# Designing a minibinder against a HigA antidote protein

A phenylalanine on a helix of the target offers a broad, oily ring amid polar and charged neighbours. The target is a bacterial HigA family addiction module antidote protein, and the binder is a helical miniprotein of 64 residues. All structures and outcomes here come from computation, not measurement, and real binding may differ.

Target sequence: MQTELIPNPHAGETLREDFMKPLRLSQSELAGHLGVSETALADLVRGKRSLTPAMALRLSRYFGNSAEFWLGLQRDYDLMEARRKLEDRIALRVQPRELVPA

Starting binder: SRRRATLLLKELEAVDPEAYEEAKRAAGPGAPPEEVADEALRDPELREYLERAMPGPLEAYLRR

This is the structural model for those sequences.
């Protein structure tokens, strides 16, 4: 049993858990409504594919929330992953401007 | 729940960043997402919008 709460889950998890399940939408039905392939939607839902701006516009049109919501989910996930993986290395290679002598 | 409040706040920040920041200030530093959402939902126009934009009963976020 892993943690029950993930602060910035992949956008596909949010789509599956917080939109498709409560609305009783299958992947086949939603792919049809969105005009995308079932493979593309399945990859997104499983976290194997990033949520693109084109997909954000389709989801926003269908569900009625903002495209910025969907892109923000992808941004937040990507930044969280980048912090985990890269932040220490970046701190060694890049100094804040105010720490660099004029 | 915390999960639902977080998603609601992500939608709010996306569409009205000023209202999001005001709700954070009103809830106070370090306030959990449920309290920030409760502050934002005191505005009836935001409540109406978020009820349409988010699935499920928004009422669950407000019954505190």
């Amino acid at each position: 049993m892993q943690t029950e709460l993930i602060p910035n889950p992949h956008a596909g998890e949010t789509l599956r858990e917080d939109f498709m399940k409560p609305l009783r939408l299958s992947q086949s039905e939603l792919a049809g409504h969105l005009g995308v392939s079932e493979t593309a939607l399945a990859d997104l839902v499983r976290g194997k594919r990033s949520l693109t701006p084109a997909m954000a516009l389709r989801l926003s049109r269908y569900f009625g929330n903002s495209a910025e919501f969907w892109l923000g989910l992808q941004r937040d996930y990507d930044l969280m992953e980048a912090r985990r993986k890269l932040e220490d290395r970046i701190a060694l290679r890049v100094q804040p401007r105010e720490l660099v002598p004029a | 729940s915390r999960r639902r409040a977080t998603l609601l706040l992500k939608e709010l920040e996306a569409v009205d960043p000023e209202a999001y920041e005001e709700a954070k200030r009103a809830a106070g530093p370090g306030a959990p997402p449920e309290e920030v959402a409760d502050e934002a939902l005191r505005d009836p126009e935001l409540r109406e919008y978020l009820e349409r934009a988010m699935p499920g009963p928004l009422e669950a976020y407000l019954r505190r």

That ring is the target's Phe69. At the start, the binder's Leu7, Lys10 and Glu11 meet it from the first helix, and Met54 from a loop. Each mutant is built from and compared with the reference, the best design so far.

## Leu7Phe + Tyr49Glu + Ala53Pro

Q: Is predicted binding preserved in Leu7Phe + Tyr49Glu + Ala53Pro?

A: No, it's reduced. In the reference, Leu7 rests against the target's Thr14, Asp18 and Phe69, Ala53 against its Asn65, and Tyr49 grazes its Asn65 and Ser66. The mutant has no reliable placement. A bulkier ring, a new charge or a helix-straining proline could each be responsible.

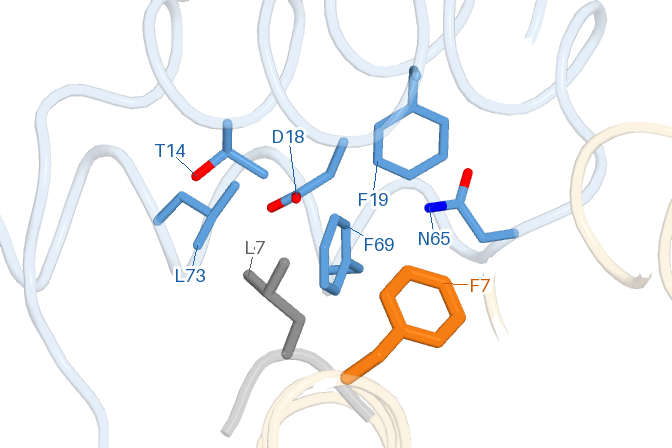
Leu7Phe near the target's Thr14, Asp18 and Phe69, with the old side chain gray, the new one orange and target residues blue. These views use one predicted model apiece and draw its polar contacts as dashes; the discussion ignores those that don't recur across predictions.

## Ala53Gln

Q: In the computational model, does Ala53Gln tighten or loosen the complex?

A: It loosens the complex. Alanine's methyl group, on the binder's fourth helix, sits against the target's Asn65. With glutamine, the binder's position becomes uncertain, suggesting too little room for a long side chain.

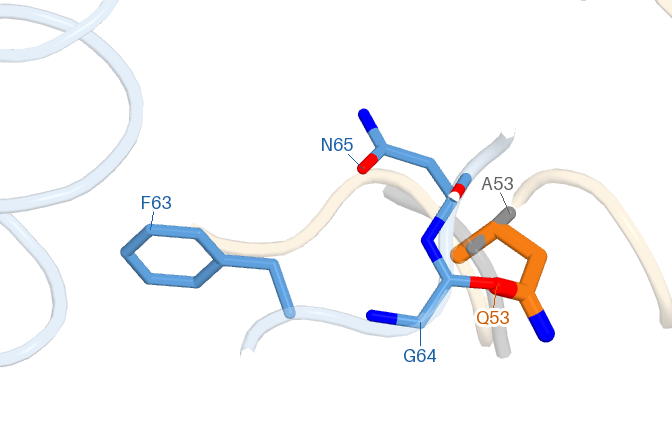
Ala53Gln beside the target's Phe63, Gly64 and Asn65.

## Thr6Ile

Q: In a word or two, what is the predicted binding consequence of Thr6Ile?

A: Large improvement. Threonine makes no lasting contact, whereas isoleucine packs against the target's own Ile6, plausibly burying oily surface on both sides. The binder's far end also adjusts: Met54 gains the target's Asn65, and Pro57 gains its Asp18 and Phe19, while Pro55 leaves Phe19. This mutant becomes the reference.

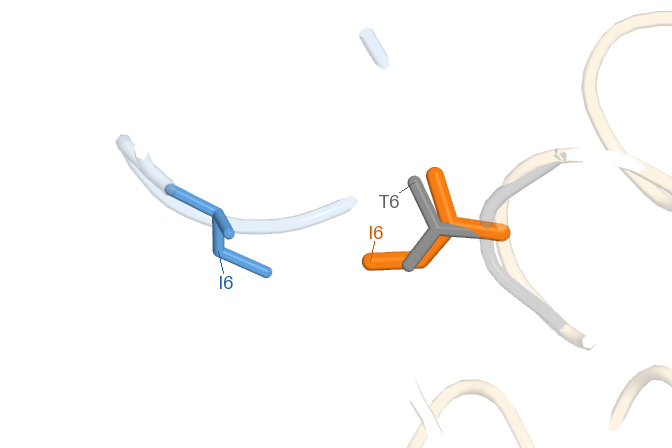
The binder's Thr6Ile beside the target's Ile6.

## Leu7Phe

Q: Is Leu7Phe expected to be a weaker or stronger partner for the target?

A: Much weaker, it appears. Leucine fits among the target's Thr14, Asp18 and Phe69, and this swap alone leaves no dependable model of the complex. Both side chains are hydrophobic, so shape probably matters: a flat ring may suit this spot less well than branched leucine.

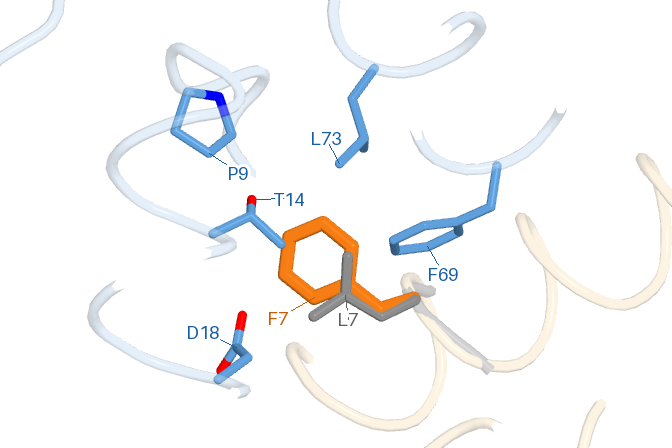
Leu7Phe among the target's Thr14, Asp18, Phe69 and Leu73.

## Val15Tyr + Pro33Leu + Arg52Met

Q: Is Val15Tyr + Pro33Leu + Arg52Met predicted to make the binder stickier?

A: No, likely far less sticky. Binder position 15 still just brushes the target's Ser66, position 33 stays out of contact, and position 52 shifts its light touch from the target's Phe63 to Gly64. Elsewhere, some contacts form, but the binder's Arg4 loses its salt bridge to the target's Asp18, and the recent Met54 to Asn65 and Pro57 to Asp18 contacts disappear. The harm seems indirect.

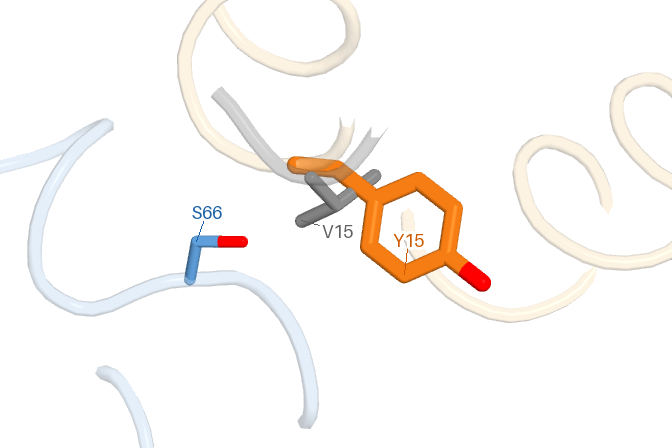
Val15Tyr near the target's Ser66.

## Arg3Tyr

Q: Does Arg3Tyr preserve binding in the prediction?

A: No, it's reduced. Arginine, early in the first helix, forms salt bridges with the target's Glu13 and Asp18. Tyrosine gives these up to lie against its Pro7, apparently a poor trade here. The binder's Pro57 also loses the target's Asp18 and Phe19. The reference keeps its arginine.

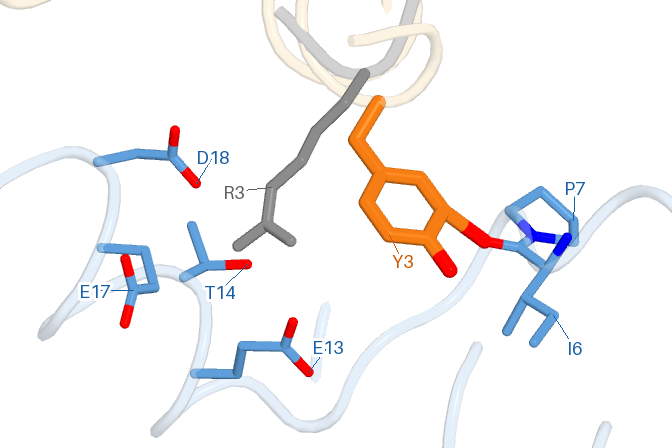
Arg3Tyr near the target's Pro7, Glu13 and Asp18.

## Arg2Ser + Arg3Tyr + Arg4His

Q: Does Arg2Ser + Arg3Tyr + Arg4His tighten or loosen the modelled complex?

A: It tightens the complex. Tyr3 now packs against the target's Pro7 and Pro9 and hydrogen-bonds to its Thr14 and Asp18, using both ring and hydroxyl. His4 replaces a salt bridge to Asp18 with a hydrogen bond, and Ser2 skims the target's Ile6. Since tyrosine alone loses ground, one or both neighbouring swaps probably help it settle. All three enter the reference.

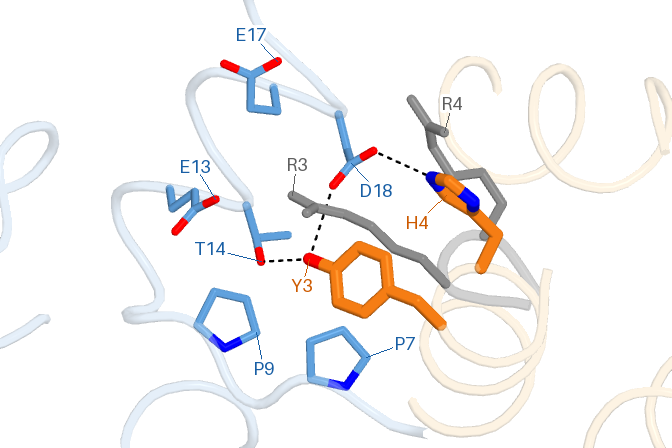
Arg3Tyr + Arg4His near the target's Pro7, Pro9, Thr14 and Asp18.

## Tyr3Pro + Leu7Phe + Ala14Val

Q: What does Tyr3Pro + Leu7Phe + Ala14Val mean for predicted binding?

A: Decline. Proline loses all of Tyr3's steady contacts. Phe7 finds a place this time, keeping leucine's partners and adding the target's Leu73, while Val14 presses on its Glu68. The additions apparently cannot repay the missing tyrosine, though they may carry costs themselves.

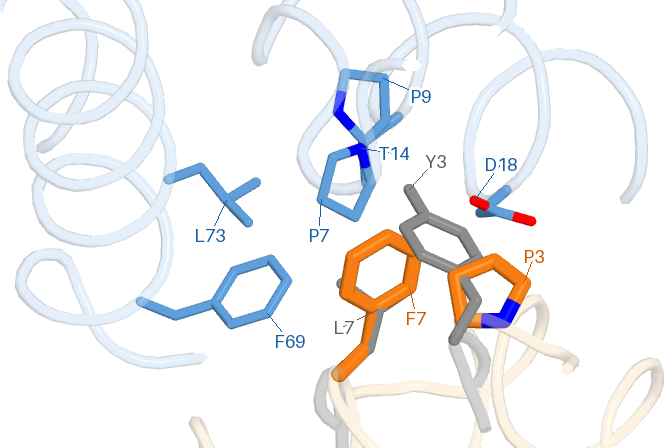
Leu7Phe + Tyr3Pro near the target's Pro7, Pro9, Asp18 and Phe69.

## Tyr3Arg + Ala53Lys + Pro57Met

Q: Is Tyr3Arg + Ala53Lys + Pro57Met a weaker or stronger partner in the model?

A: Far weaker, it appears. The swaps disturb Tyr3's network, Ala53's fit against the target's Asn65, and Pro57's against its Asp18 and Phe19. No trustworthy arrangement emerges. Lysine recalls the long glutamine at position 53, but cannot be blamed alone.

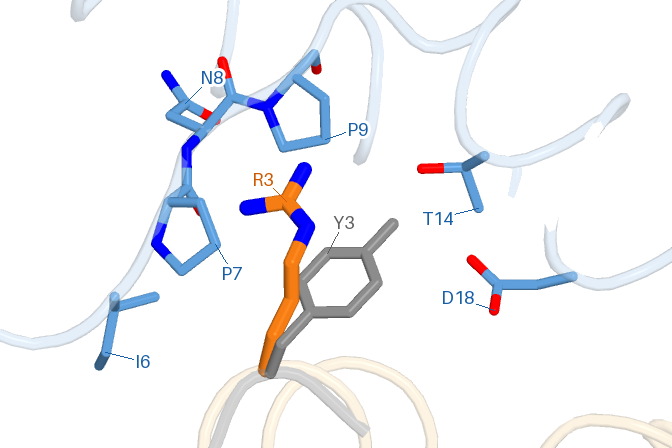
Tyr3Arg laid onto the earlier design's pose, near the target's Pro7, Pro9, Thr14 and Asp18.

## Val15Met + Gly56Pro + Pro57Met

Q: Is Val15Met + Gly56Pro + Pro57Met expected to be stickier toward the target?

A: No, likely much less sticky. Val15 and Gly56 sit at the interface's fringe, while Pro57 lies on the target's Asp18 and Phe19. The mutant cannot be placed with confidence. Replacing a flexible glycine and moving a rigid proline may distort the start of the binder's last helix.

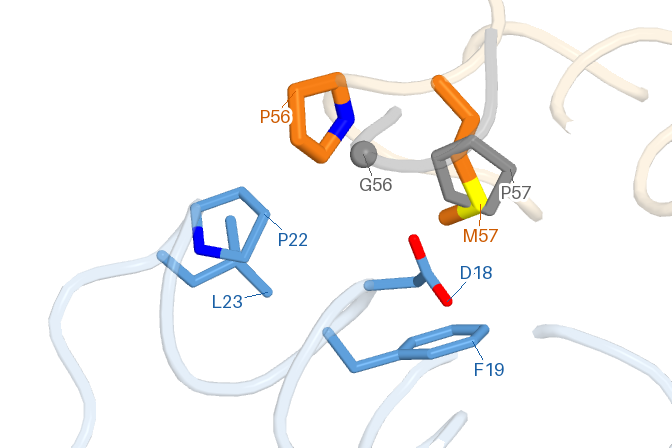
Pro57Met + Gly56Pro near the target's Asp18, Phe19, Pro22 and Leu23.

## Ala14Gln + Tyr49Leu + Gly56Asn

Q: Is computed binding preserved with Ala14Gln + Tyr49Leu + Gly56Asn?

A: No, it's reduced. Gln14 reaches the target's Glu68 and Asn56 its Pro22, while Leu49 loses tyrosine's faint touch on its Gly64 and Asn65. Meanwhile the binder's Pro57 comes off the target's Asp18 and Phe19, so contacts at the rim may be displacing more useful ones.

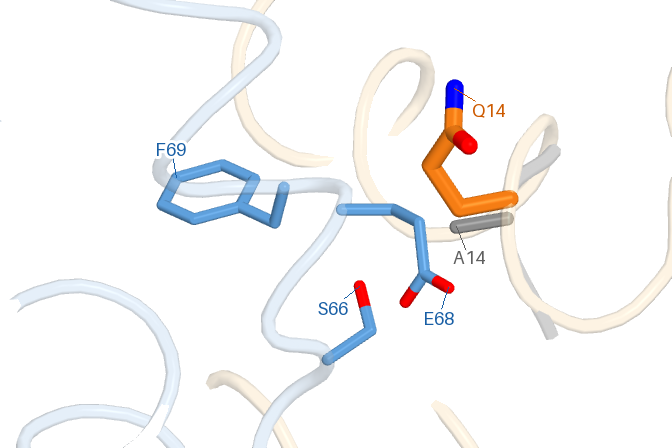
Ala14Gln beside the target's Ser66, Glu68 and Phe69.

## Ala14Gly + Tyr49Thr + Ala53Ser

Q: In the model, does Ala14Gly + Tyr49Thr + Ala53Ser tighten or loosen the complex?

A: It loosens the complex greatly. Ser53 still meets the target's Asn65, and positions 14 and 49 lose only glancing contacts, which hardly explains the drop. All three new residues favor helices less than those they replace, so the binder's fold may suffer.

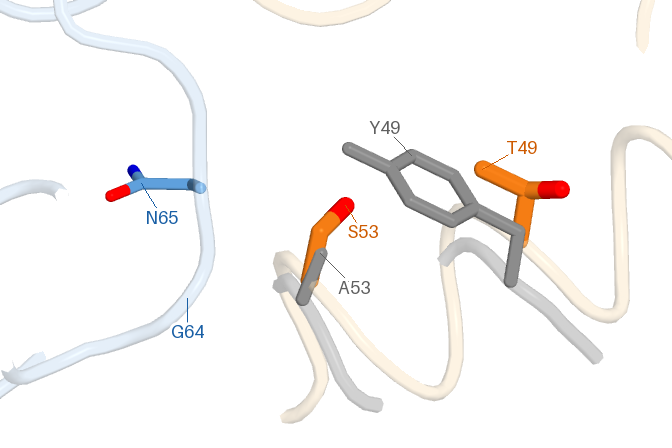
Ala53Ser + Tyr49Thr beside the target's Gly64 and Asn65.

## Glu11Phe

Q: Briefly, what is the computed binding consequence of Glu11Phe?

A: Steep decline. Glutamate packs against the target's Asn65 and Phe69 and hydrogen-bonds to Ser66, including its backbone. Phenylalanine cannot make those bonds, and the binder no longer has a well-defined position. Even beside the target's aromatic ring, this spot seems to need a polar anchor.

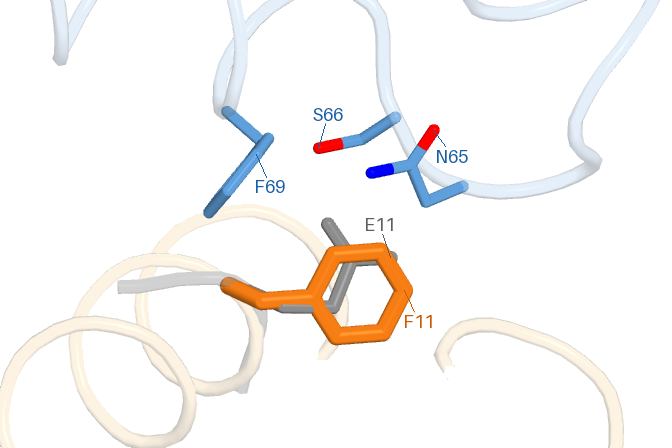
Glu11Phe laid onto the earlier design's pose, near the target's Asn65, Ser66 and Phe69.

## Ser2Ala + Lys10Glu + Pro57Lys

Q: Does Ser2Ala + Lys10Glu + Pro57Lys make a weaker or stronger predicted partner?

A: Much weaker, it appears. Lys10 lays its chain along the target's Phe69 and Leu73 and forms a salt bridge with Asp76, despite the nearby Arg75. Glutamate would probably repel that aspartate. However, Pro57's packing is disturbed too, and with no reliable structure the causes stay entangled.

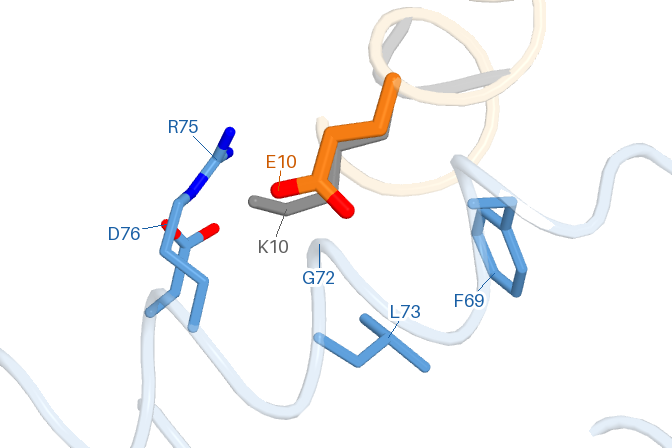
Lys10Glu laid onto the earlier design's pose, near the target's Phe69, Leu73, Arg75 and Asp76.

## Ile6Tyr + Arg52Lys + Pro57Lys

Q: Does the model expect Ile6Tyr + Arg52Lys + Pro57Lys to be stickier?

A: No, likely far less sticky. The binder's Ile6 touches the target's Ile6 only lightly in this reference; tyrosine packs on it and Leu73, and hydrogen-bonds to Asp76. Lys57 bonds to the backbone of the target's Asp18 but loses Phe19, and Lys52 makes no steady contact. The binder's His4 also loses its bond to Asp18, and Lys10 leaves Leu73. These losses may outweigh the gains.

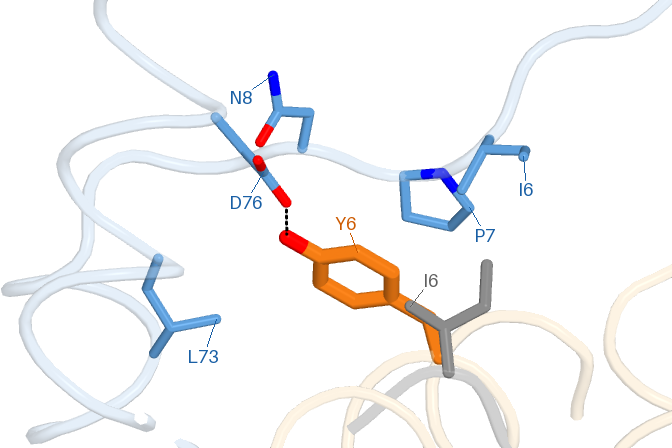
Ile6Tyr near the target's Ile6, Leu73 and Asp76.

## Ala37Val + Tyr49His + Leu62Arg

Q: Is predicted binding preserved in Ala37Val + Tyr49His + Leu62Arg?

A: Preserved and improved. Binder positions 37 and 62, in the third and last helices, make no steady target contact before or after, and His49 merely grazes the target's Gly64. The contacts don't explain the gain. All three swaps are kept.

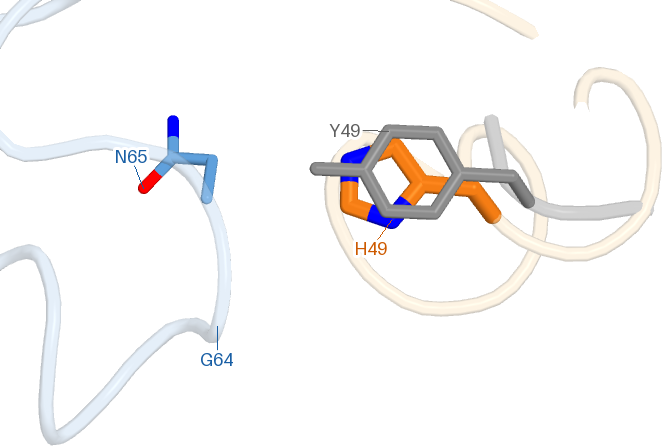
Tyr49His beside the target's Gly64 and Asn65.

## What the target wants

That last mutant is the best design overall, predicted to bind far better than the start, with a confidently modelled interface. It carries Arg2Ser + Arg3Tyr + Arg4His + Thr6Ile + Ala37Val + Tyr49His + Leu62Arg.

Final binder: SSYHAILLLKELEAVDPEAYEEAKRAAGPGAPPEEVVDEALRDPELREHLERAMPGPLEAYRRR

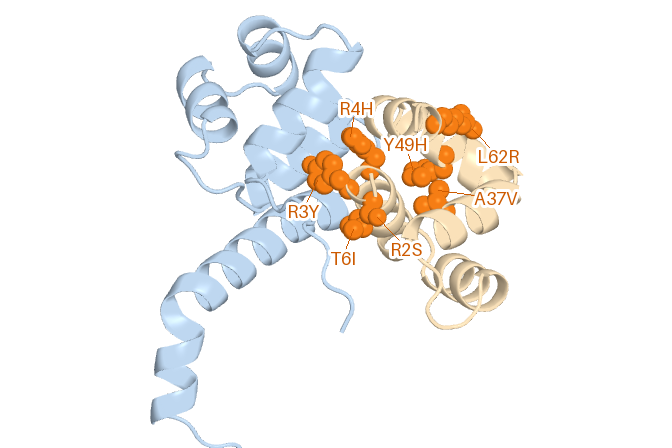
The whole final complex, with the target pale blue, the binder pale orange and side chains that differ from the start as orange spheres.

The predictions favor a first helix that mixes oily packing with well-placed polar groups. The binder's Ile6 meets the target's Ile6, and Leu7 fits against its Thr14, Asp18 and Phe69. Lys10 supplies a long, positive side chain for the target's Asp76, and Glu11 accepts hydrogen bonds from its Ser66. Tyr3 covers the target's Pro7 and Pro9 and bonds to Thr14 and Asp18, but is favored only in the company of Ser2 and His4.

At the binder's other end, the model favors small Ala53 against the target's Gly64 and Asn65, hydrophobic Met54 against its Phe19, Asn65 and Phe69, and compact Pro57 against its Asp18 and Phe19.

Single swaps argue against phenylalanine at binder positions 7 and 11 and glutamine at 53. Combined swaps suggest, less firmly, avoiding a negative charge at 10, replacing Pro57, or adding rim contacts at the expense of established ones.